# Mutations in a minibinder against a Spirosoma death-on-curing family toxin

The target was a type II toxin-antitoxin system death-on-curing family toxin from Spirosoma.

Target sequence: MMGNRRITFADFEALLKFAQEYHRLKDEPIPSLNNDSRGKIESCLSTPFQIFYGAVAFKGLFKKAAALFYYIAKGHPLANGNKRMACITVGFFLFKNHWYIGATNEDLISLARYTANSHAQDKDECMNRIEQVLRECAERMQPSPTND

Starting binder sequence: SKEIIEKLIERLKESGEFVDDVVEEFIEEYKDEMDEEELEKLEVFAEGAKKARKIFEEKGLEDDAYAFKSPPFAIFLVKLYL

Backbone model:
């Protein structure tokens, strides 16, 4: 109940429509979703919130955000556009949880490329790097005047 | 151009309207100051933002659609795509 708000499949689907317009302009279309891509997407969206052996796998907002970014960029749920989808999806995830990314798009795209090219055995190091970047570029939305 | 994008960002900071609508109005105001490539990028951006917003609205996800009225998120989208 009190956990972080999540990216649903419906959220991802709407954000994908946005990315599809951009990739159409670049003549690199992202195909319509099918049953295979849907399953991969749902896995990427749910994994950050998994509980393994009675423990939360990714503790805290920014560890979950890093996992979300990692699994989209490296898990490759789409035929095309995974790096850009990792960026927009993590940005929307943080927004839903009262943060926004103030960093340049070049920083996030480079991070997605680094993630996609990383080795699976370096997963923890990669996720720590993503978390660090997101913490550095994220800003809390409009603090309340009554904020202590 | 970098100058045009900065003007759009300033417009978004002041607006409470959906980013797709703001960009469409911006295109009409600044079209004579942009080349064909800049115009197409903005047109594609507005069309994509509108499509995403309409999907949220059609599914009854009004809070999610509201992100497209939020200046911080709208500016994030601009910086990511433009």
């Amino acid at each position: 109940m009190m956990g972080n708000r999540r990216i649903t499949f419906a959220d991802f689907e709407a954000l994908l429509k946005f990315a599809q317009e951009y990739h159409r302009l670049k003549d690199e279309p992202i195909p319509s979703l099918n049953n295979d891509s849907r399953g991969k997407i749902e896995s990427c969206l749910s994994t950050p919130f998994q509980i393994f052996y009675g423990a939360v796998a990714f503790k805290g907002l920014f560890k979950k955000a890093a996992a979300l970014f990692y699994y989209i960029a490296k898990g490759h749920p789409l035929a095309n556009g995974n790096k850009r989808m990792a960026c927009i999806t993590v940005g929307f995830f943080l927004f839903k949880n009262h943060w926004y990314i103030g960093a340049t798009n070049e920083d996030l795209i480079s991070l997605a490329r680094y993630t996609a090219n990383s080795h699976a055995q370096d997963k923890d190091e990669c996720m720590n790097r993503i978390e660090q970047v997101l913490r550095e570029c994220a800003e809390r939305m409009q603090p309340s005047p009554t904020n202590d | 151009s970098k100058e045009i994008i900065e003007k759009l960002i300033e417009r978004l900071k002041e607006s409470g309207e959906f980013v797709d609508d703001v960009v469409e109005e911006f295109i009409e105001e600044y079209k004579d100051e942009m080349d064909e490539e800049e115009l197409e990028k903005l047109e594609v951006f507005a069309e994509g933002a509108k499509k995403a917003r309409k999907i949220f609205e059609e599914k009854g996800l009004e809070d999610d659609a509201y992100a497209f009225k939020s200046p911080p998120f709208a500016i994030f989208l601009v910086k990511l795509y433009l």

All structures and binding effects described here were computed, and experiments would be required to confirm them.

## Lysine 59 to tyrosine and alanine 67 to methionine

With Tyr59 and Met67 in the binder, computed binding went down sharply from the starting design. In helix 3, Tyr59 traded a salt bridge to target Glu13 for a hydrogen bond and packed against target Ala10. In helix 4, Met67 touched target Phe92 and Phe95, as alanine had. The lost charge pair or the added bulk may have been responsible, and both mutations were dropped.

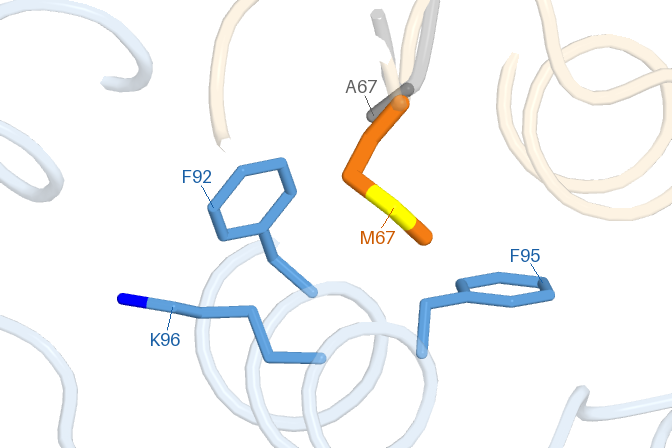
Alanine 67 to methionine near target Phe92, Phe95 and Lys96, with the old side chain gray, the new one orange and target residues blue. These views use one predicted model apiece and draw its polar contacts as dashes; only those that persist from model to model count as bonds in the text.

## Phenylalanine 56 to glutamine and leucine 77 to tyrosine

The predicted effect of binder Gln56 and Tyr77 was strongly negative. Phe56 in helix 3 had rested against target Asp11, Ala14 and Phe92, and Leu77 in helix 5 against target Phe18. The variant could not be placed reliably, so its contacts were unknown. Both mutations added polarity to largely hydrophobic contacts, a plausible cause, and neither was kept.

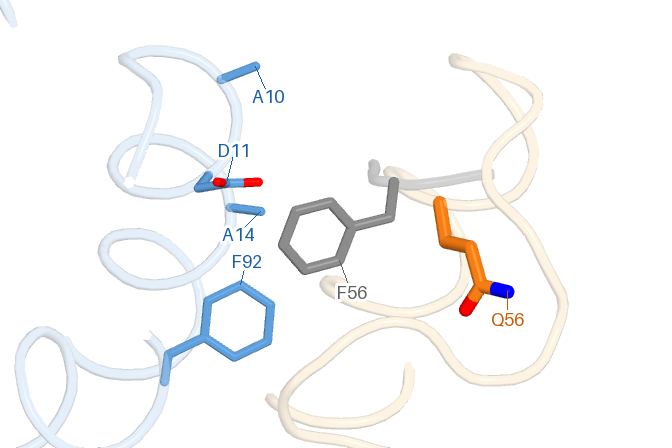
Phenylalanine 56 to glutamine near target Asp11, Ala14 and Phe92, with the variant overlaid on the earlier design's pose.

## Valine 44 to leucine and isoleucine 55 to phenylalanine

Placing Leu44 and Phe55 in binder helix 3 made computed binding go up. Leu44 retained target Leu25 and reached Tyr22 instead of Glu21. Phe55 retained target Ala14 and Lys17 and extended to Ala10 and Glu13. Binder Phe45 and Tyr81 also gained contacts with target Tyr22. Broader packing may have helped, although neither mutation was tested alone. This variant became the best design so far.

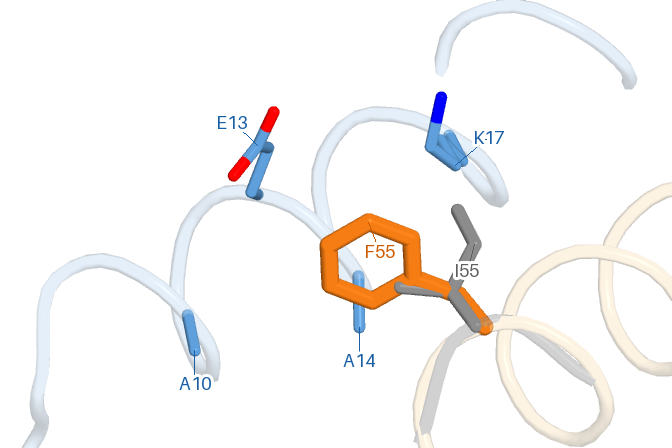
Isoleucine 55 to phenylalanine beside target Ala10, Glu13, Ala14 and Lys17.

## Glutamate 47 to histidine and tyrosine 81 to methionine

Binder His47 and Met81 left computed binding essentially unchanged. His47 in helix 3 lay against target Glu21, as glutamate had. Met81 in helix 5 preserved the packing on target Phe18 and Tyr22 and the backbone hydrogen bond to Tyr22, and also touched Ile88. A flexible hydrophobic side chain could apparently stand in for the ring. Neither mutation was carried forward.

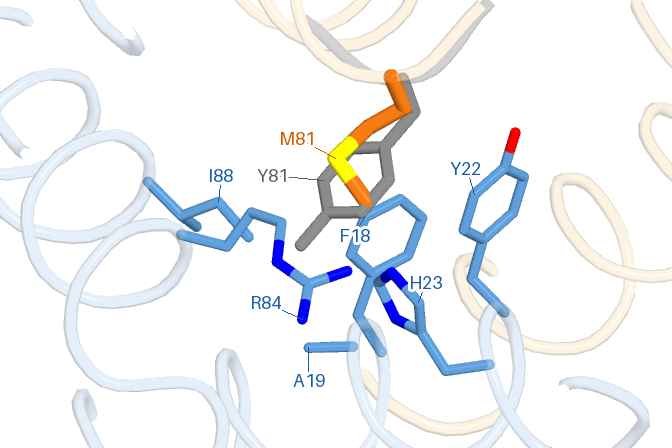
Tyrosine 81 to methionine among target Phe18, Tyr22, Arg84 and Ile88.

## Glutamate 47 to lysine and serine 70 to glycine

For binder Lys47 and Gly70, the predicted effect was neutral. Lys47 still touched target Glu21, but its positive charge lay close to target Arg24. Gly70, in a loop, gave up serine's contact with target Phe95, and binder Glu40 lost target Leu25. These contacts seemed to matter little, and the best design so far stood.

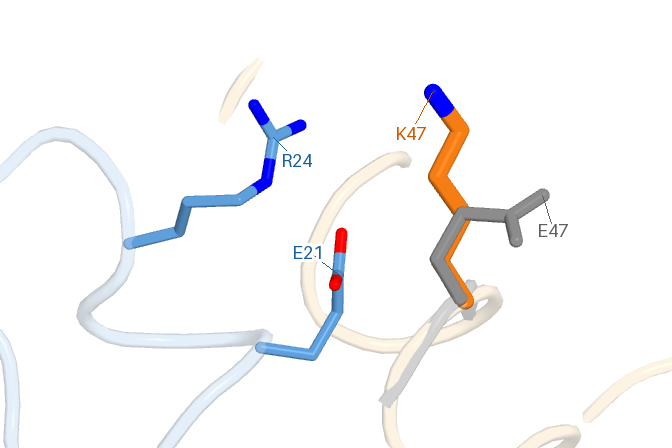
Glutamate 47 to lysine near target Glu21 and Arg24.

## Alanine 67 to proline and leucine 80 to valine

Computed binding held about level with Pro67 and Val80 in the binder. Pro67 maintained the packing on target Phe92 and Phe95. In helix 5, the shorter Val80 retained target Cys87 and Ile88 but lost the contact with Asn105 and the backbone hydrogen bonds to Arg84 and Asn105. Binder Asp64 also lost its salt bridge to target Lys96. New packing by binder Tyr66, Phe73 and Phe76 may have compensated. The pair was not retained.

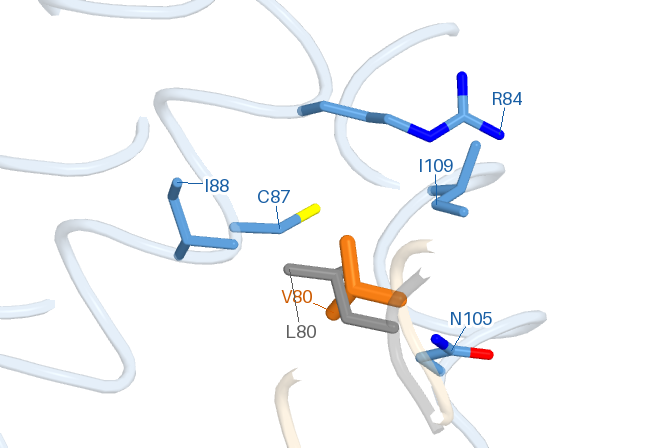
Leucine 80 to valine near target Arg84, Cys87, Ile88 and Asn105.

## Glycine 48 to leucine and lysine 79 to histidine

Introducing Leu48 and His79 into the binder had a negative predicted effect. Gly48 in helix 3 had only grazed the target, whereas leucine pressed against its Phe18, Glu21 and Tyr22. His79 in helix 5 turned a marginal contact with target Asn105 into packing. However, binder Phe45, Glu47 and Ala49 all lost contacts, suggesting that leucine held its own helix away from the target. Both mutations were discarded.

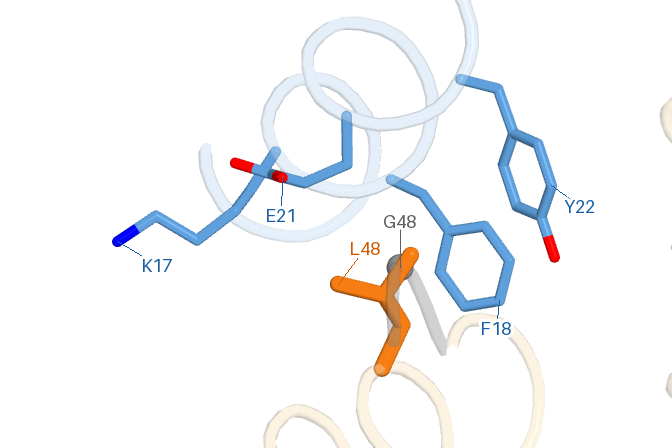
Glycine 48 to leucine facing target Phe18, Glu21 and Tyr22.

## Alanine 49 to isoleucine and alanine 52 to isoleucine

With Ile49 and Ile52 in binder helix 3, computed binding went down steeply. Ile49 stayed on target Phe18, while Ile52 reached beyond target Ala14 to Leu15 and Phe18. Along the same helix, binder Glu47 and Lys51 lost their packing on target Glu21, and Phe55 lost target Ala10. The alanines probably allowed a close approach that branched side chains obstructed, and both remained in the design.

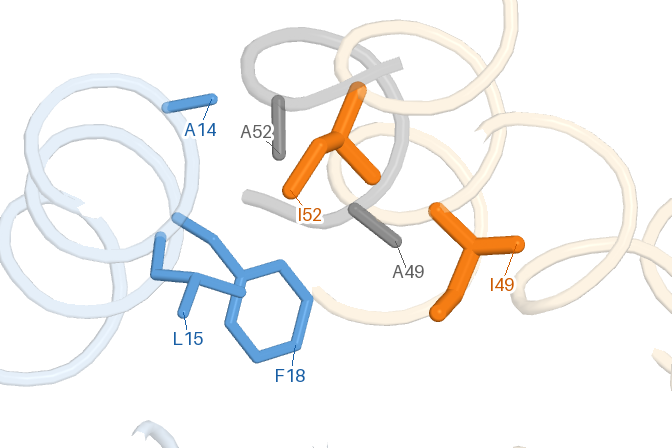
Alanine 49 to isoleucine and alanine 52 to isoleucine against target Ala14, Leu15 and Phe18.

## Proline 72 to glutamate and tyrosine 81 to phenylalanine

Glu72 and Phe81 in binder helix 5 had a positive predicted effect. Glu72 packed against target Tyr100, as proline had. Phe81 preserved the contacts with target Phe18 and Tyr22, including the backbone hydrogen bond, and added Arg84 and Ile88. Binder Leu80 also gained packing on target Arg84, while Leu77 lost target Ile88. Removing the hydroxyl may have let the ring settle better into this mostly hydrophobic site, but the contribution of each mutation was unresolved. Both entered the best design so far.

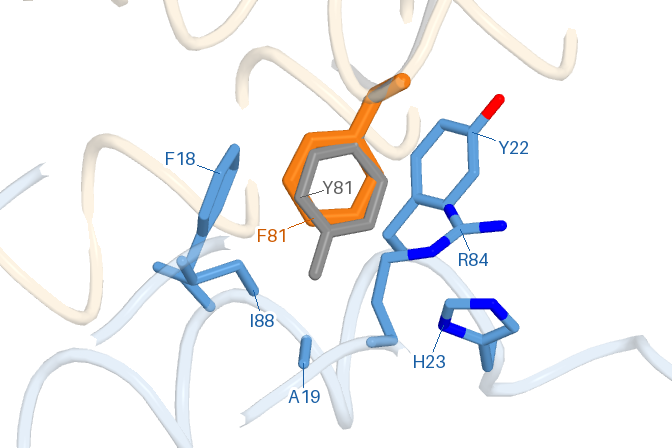
Tyrosine 81 to phenylalanine among target Phe18, Tyr22, Arg84 and Ile88.

## Glycine 48 to lysine and phenylalanine 56 to asparagine

The variant bearing binder Lys48 and Asn56 showed a large fall in computed binding. No dependable bound arrangement emerged from which to read new contacts. Lysine put a long, charged side chain where glycine had skimmed target Phe18 and Glu21, and asparagine removed the ring lying against target Ala14 and Phe92. Either could have disrupted the fit, and neither was adopted.

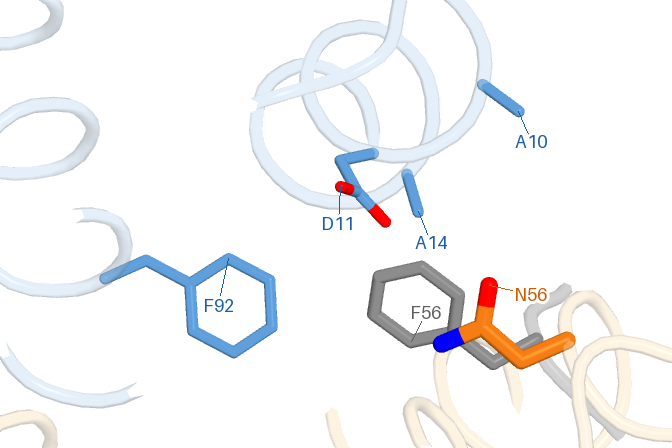
Phenylalanine 56 to asparagine near target Asp11, Ala14 and Phe92.

## Glutamate 40 to leucine and lysine 41 to arginine

Leu40 and Arg41 in binder helix 3 made no appreciable difference to computed binding. Leu40 took over glutamate's contact with target Leu25, but binder Leu44 lost its own. Arg41, like lysine, only brushed target Tyr22. The new hydrophobic contact may simply have replaced an existing one, and the mutations were set aside.

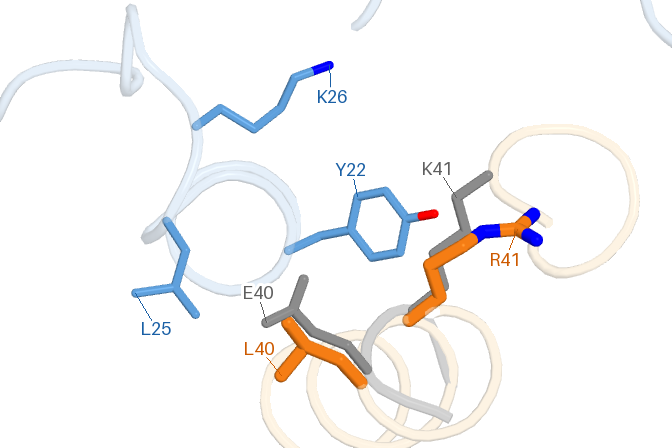
Glutamate 40 to leucine and lysine 41 to arginine near target Tyr22, Leu25 and Lys26.

## Glutamate 47 to lysine and glycine 48 to methionine

Combining binder Lys47 with Met48 had a strongly negative predicted effect. Lys47 formed a salt bridge with target Glu21, and Met48 packed against target Phe18, Glu21 and Tyr22. Meanwhile, binder Leu44 and Phe45 lost target Tyr22, and Glu40 lost target Leu25. Because Lys47 had been tolerated in an earlier variant, crowding at position 48 was the likelier cause. The pair was dropped.

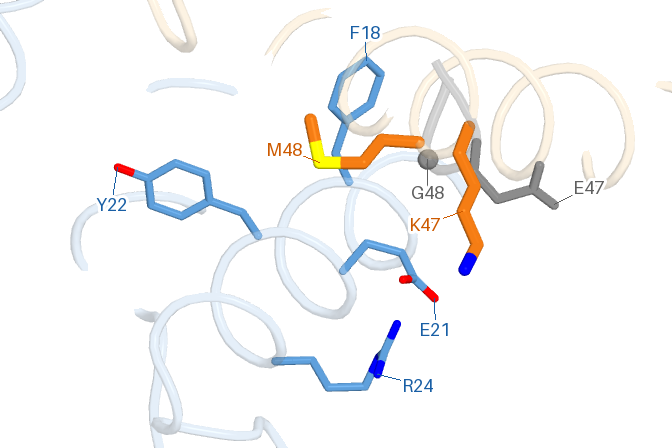
Glutamate 47 to lysine and glycine 48 to methionine near target Phe18, Glu21, Tyr22 and Arg24.

## Lysine 51 to isoleucine and serine 70 to glutamate

Computed binding scarcely moved with binder Ile51 and Glu70. Ile51 in helix 3 surrendered the salt bridge to target Glu21 but still packed there and also reached target Lys17. Glu70 touched target Phe95, as serine had. The charge pair thus appeared dispensable, perhaps because packing made up for it. The best design so far was unchanged.

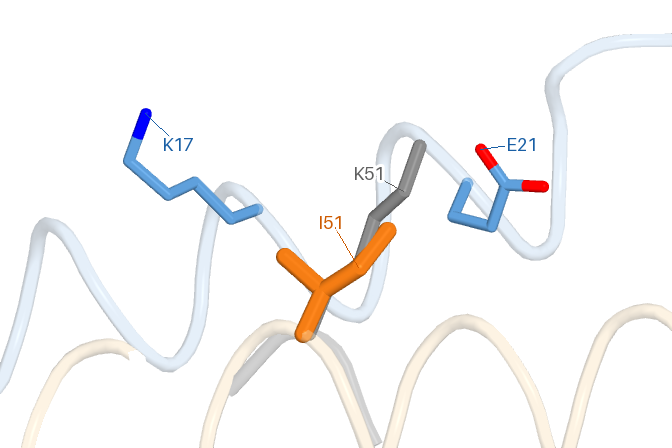
Lysine 51 to isoleucine beside target Lys17 and Glu21.

## Leucine 77 to methionine and leucine 82 to tyrosine

Binder Met77 and Tyr82 sent computed binding far down. Met77 retained target Phe18 and added Ile88, while the terminal Tyr82 stayed against target Tyr22. Binder Asp63 gained a salt bridge to target Arg5, but Phe45, Glu47 and Ala49 in helix 3 lost contacts. The mutated residues' own contacts did not explain the decline, which may have reflected a shift of that helix. Both leucines were kept.

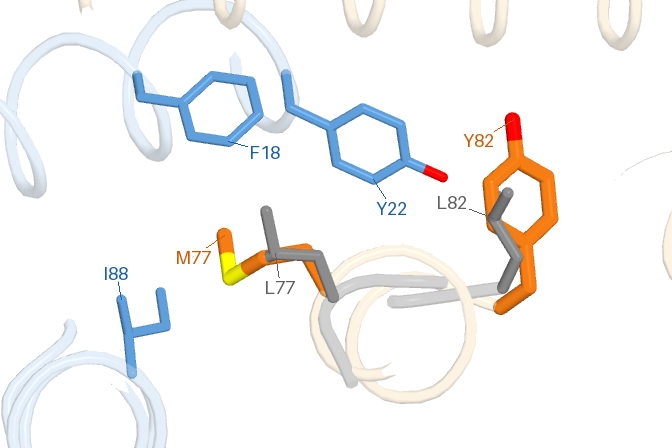
Leucine 77 to methionine and leucine 82 to tyrosine near target Phe18, Tyr22 and Ile88.

## Leucine 44 to lysine and phenylalanine 55 to isoleucine

The predicted effect of binder Lys44 and a return to Ile55 was negligible. Lys44 exchanged packing on target Tyr22 and Leu25 for a salt bridge to Glu21. Ile55 lost target Ala10 but retained Glu13, Ala14 and Lys17. The new charge pair may have offset the reduced packing; in any case, neither Leu44 nor Phe55 seemed essential. The variant was not taken further.

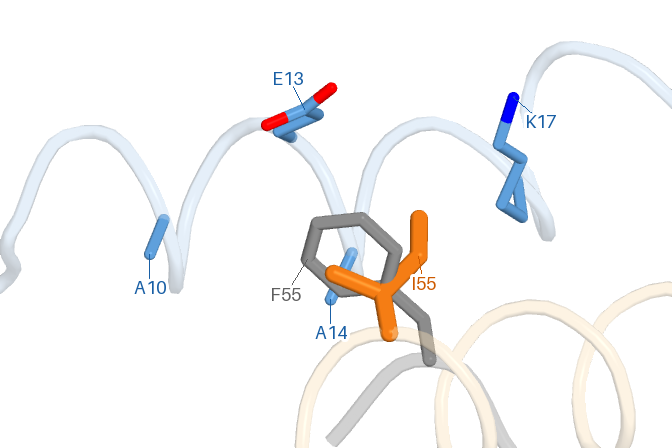
Phenylalanine 55 to isoleucine beside target Ala10, Glu13, Ala14 and Lys17.

## Phenylalanine 76 to leucine and leucine 82 to arginine

With binder Leu76 and Arg82, computed binding went down by a wide margin. Phe76 in helix 5 had spanned target Ile88, Gly91, Ile101 and Leu108, whereas leucine reached only Gly91. Arg82 gave up leucine's packing on target Tyr22, making only glancing contact with it and target Glu106. Both mutations reduced hydrophobic packing, which probably accounted for the loss, and both were discarded.

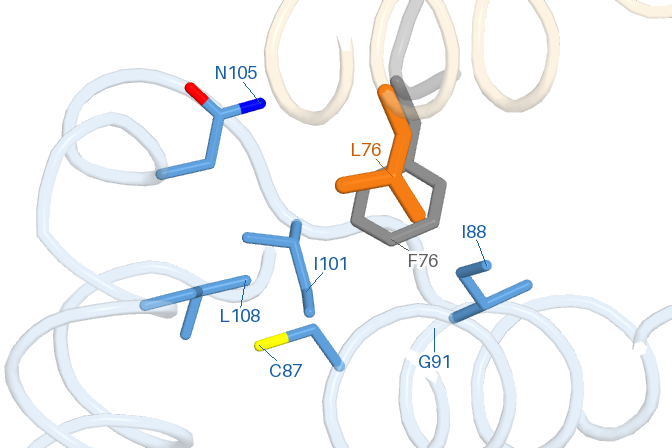
Phenylalanine 76 to leucine near target Ile88, Gly91, Ile101 and Leu108.

## Serine 70 to lysine and glutamate 72 to valine

Binder Lys70 and Val72 gave much the same computed binding as the best design so far. Lys70 remained against target Phe95, and Val72 touched both target Phe95 and Tyr100. Binder Ala67 lost target Phe92, and Leu80 lost its packing on target Asn105. Neither mutated position appeared to need a particular charge, and the pair was not kept.

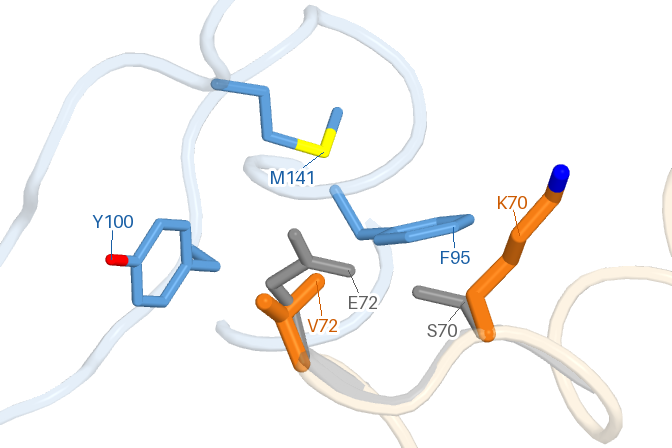
Serine 70 to lysine and glutamate 72 to valine near target Phe95, Tyr100 and Met141.

## The final design and what the predictions favor

The best design overall carried valine 44 to leucine, isoleucine 55 to phenylalanine, proline 72 to glutamate and tyrosine 81 to phenylalanine. Its computed binding was far above that of the starting design, and its interface was modelled with confidence.

Final binder sequence: SKEIIEKLIERLKESGEFVDDVVEEFIEEYKDEMDEEELEKLELFAEGAKKARKFFEEKGLEDDAYAFKSPEFAIFLVKLFL

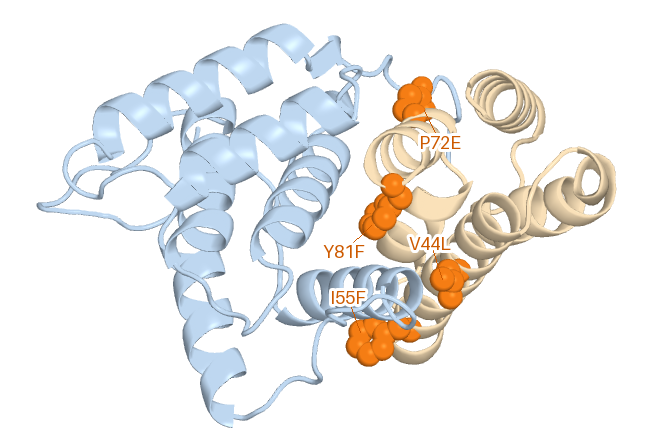
The whole final complex, with the target pale blue, the binder pale orange and side chains that differ from the start as orange spheres.

The predictions favored hydrophobic coverage of the target's helices by binder helices 3 and 5. This meant Phe56 against target Ala14 and Phe92, Phe76 against target Ile88, Gly91, Ile101 and Leu108, and Leu77, Phe81 and Leu82 around target Phe18 and Tyr22. Binder Phe45 and Phe73 added aromatic contacts but were never varied. Leucine or lysine served at binder position 44, phenylalanine or isoleucine at 55, and leucine or valine at 80. Positions 40, 41, 47, 51, 70 and 72 tolerated varied chemistry.

Because mutations came in pairs, individual preferences remained inferences. The predictions favored small residues at binder positions 48, 49 and 52, facing target Ala14 and Phe18, where added bulk made new contacts but cost neighboring ones. They argued against enlarging these residues, making position 56 polar, shrinking Phe76, or replacing Leu77 or Leu82, and they urged caution over removing Lys59 or placing a long side chain at position 67.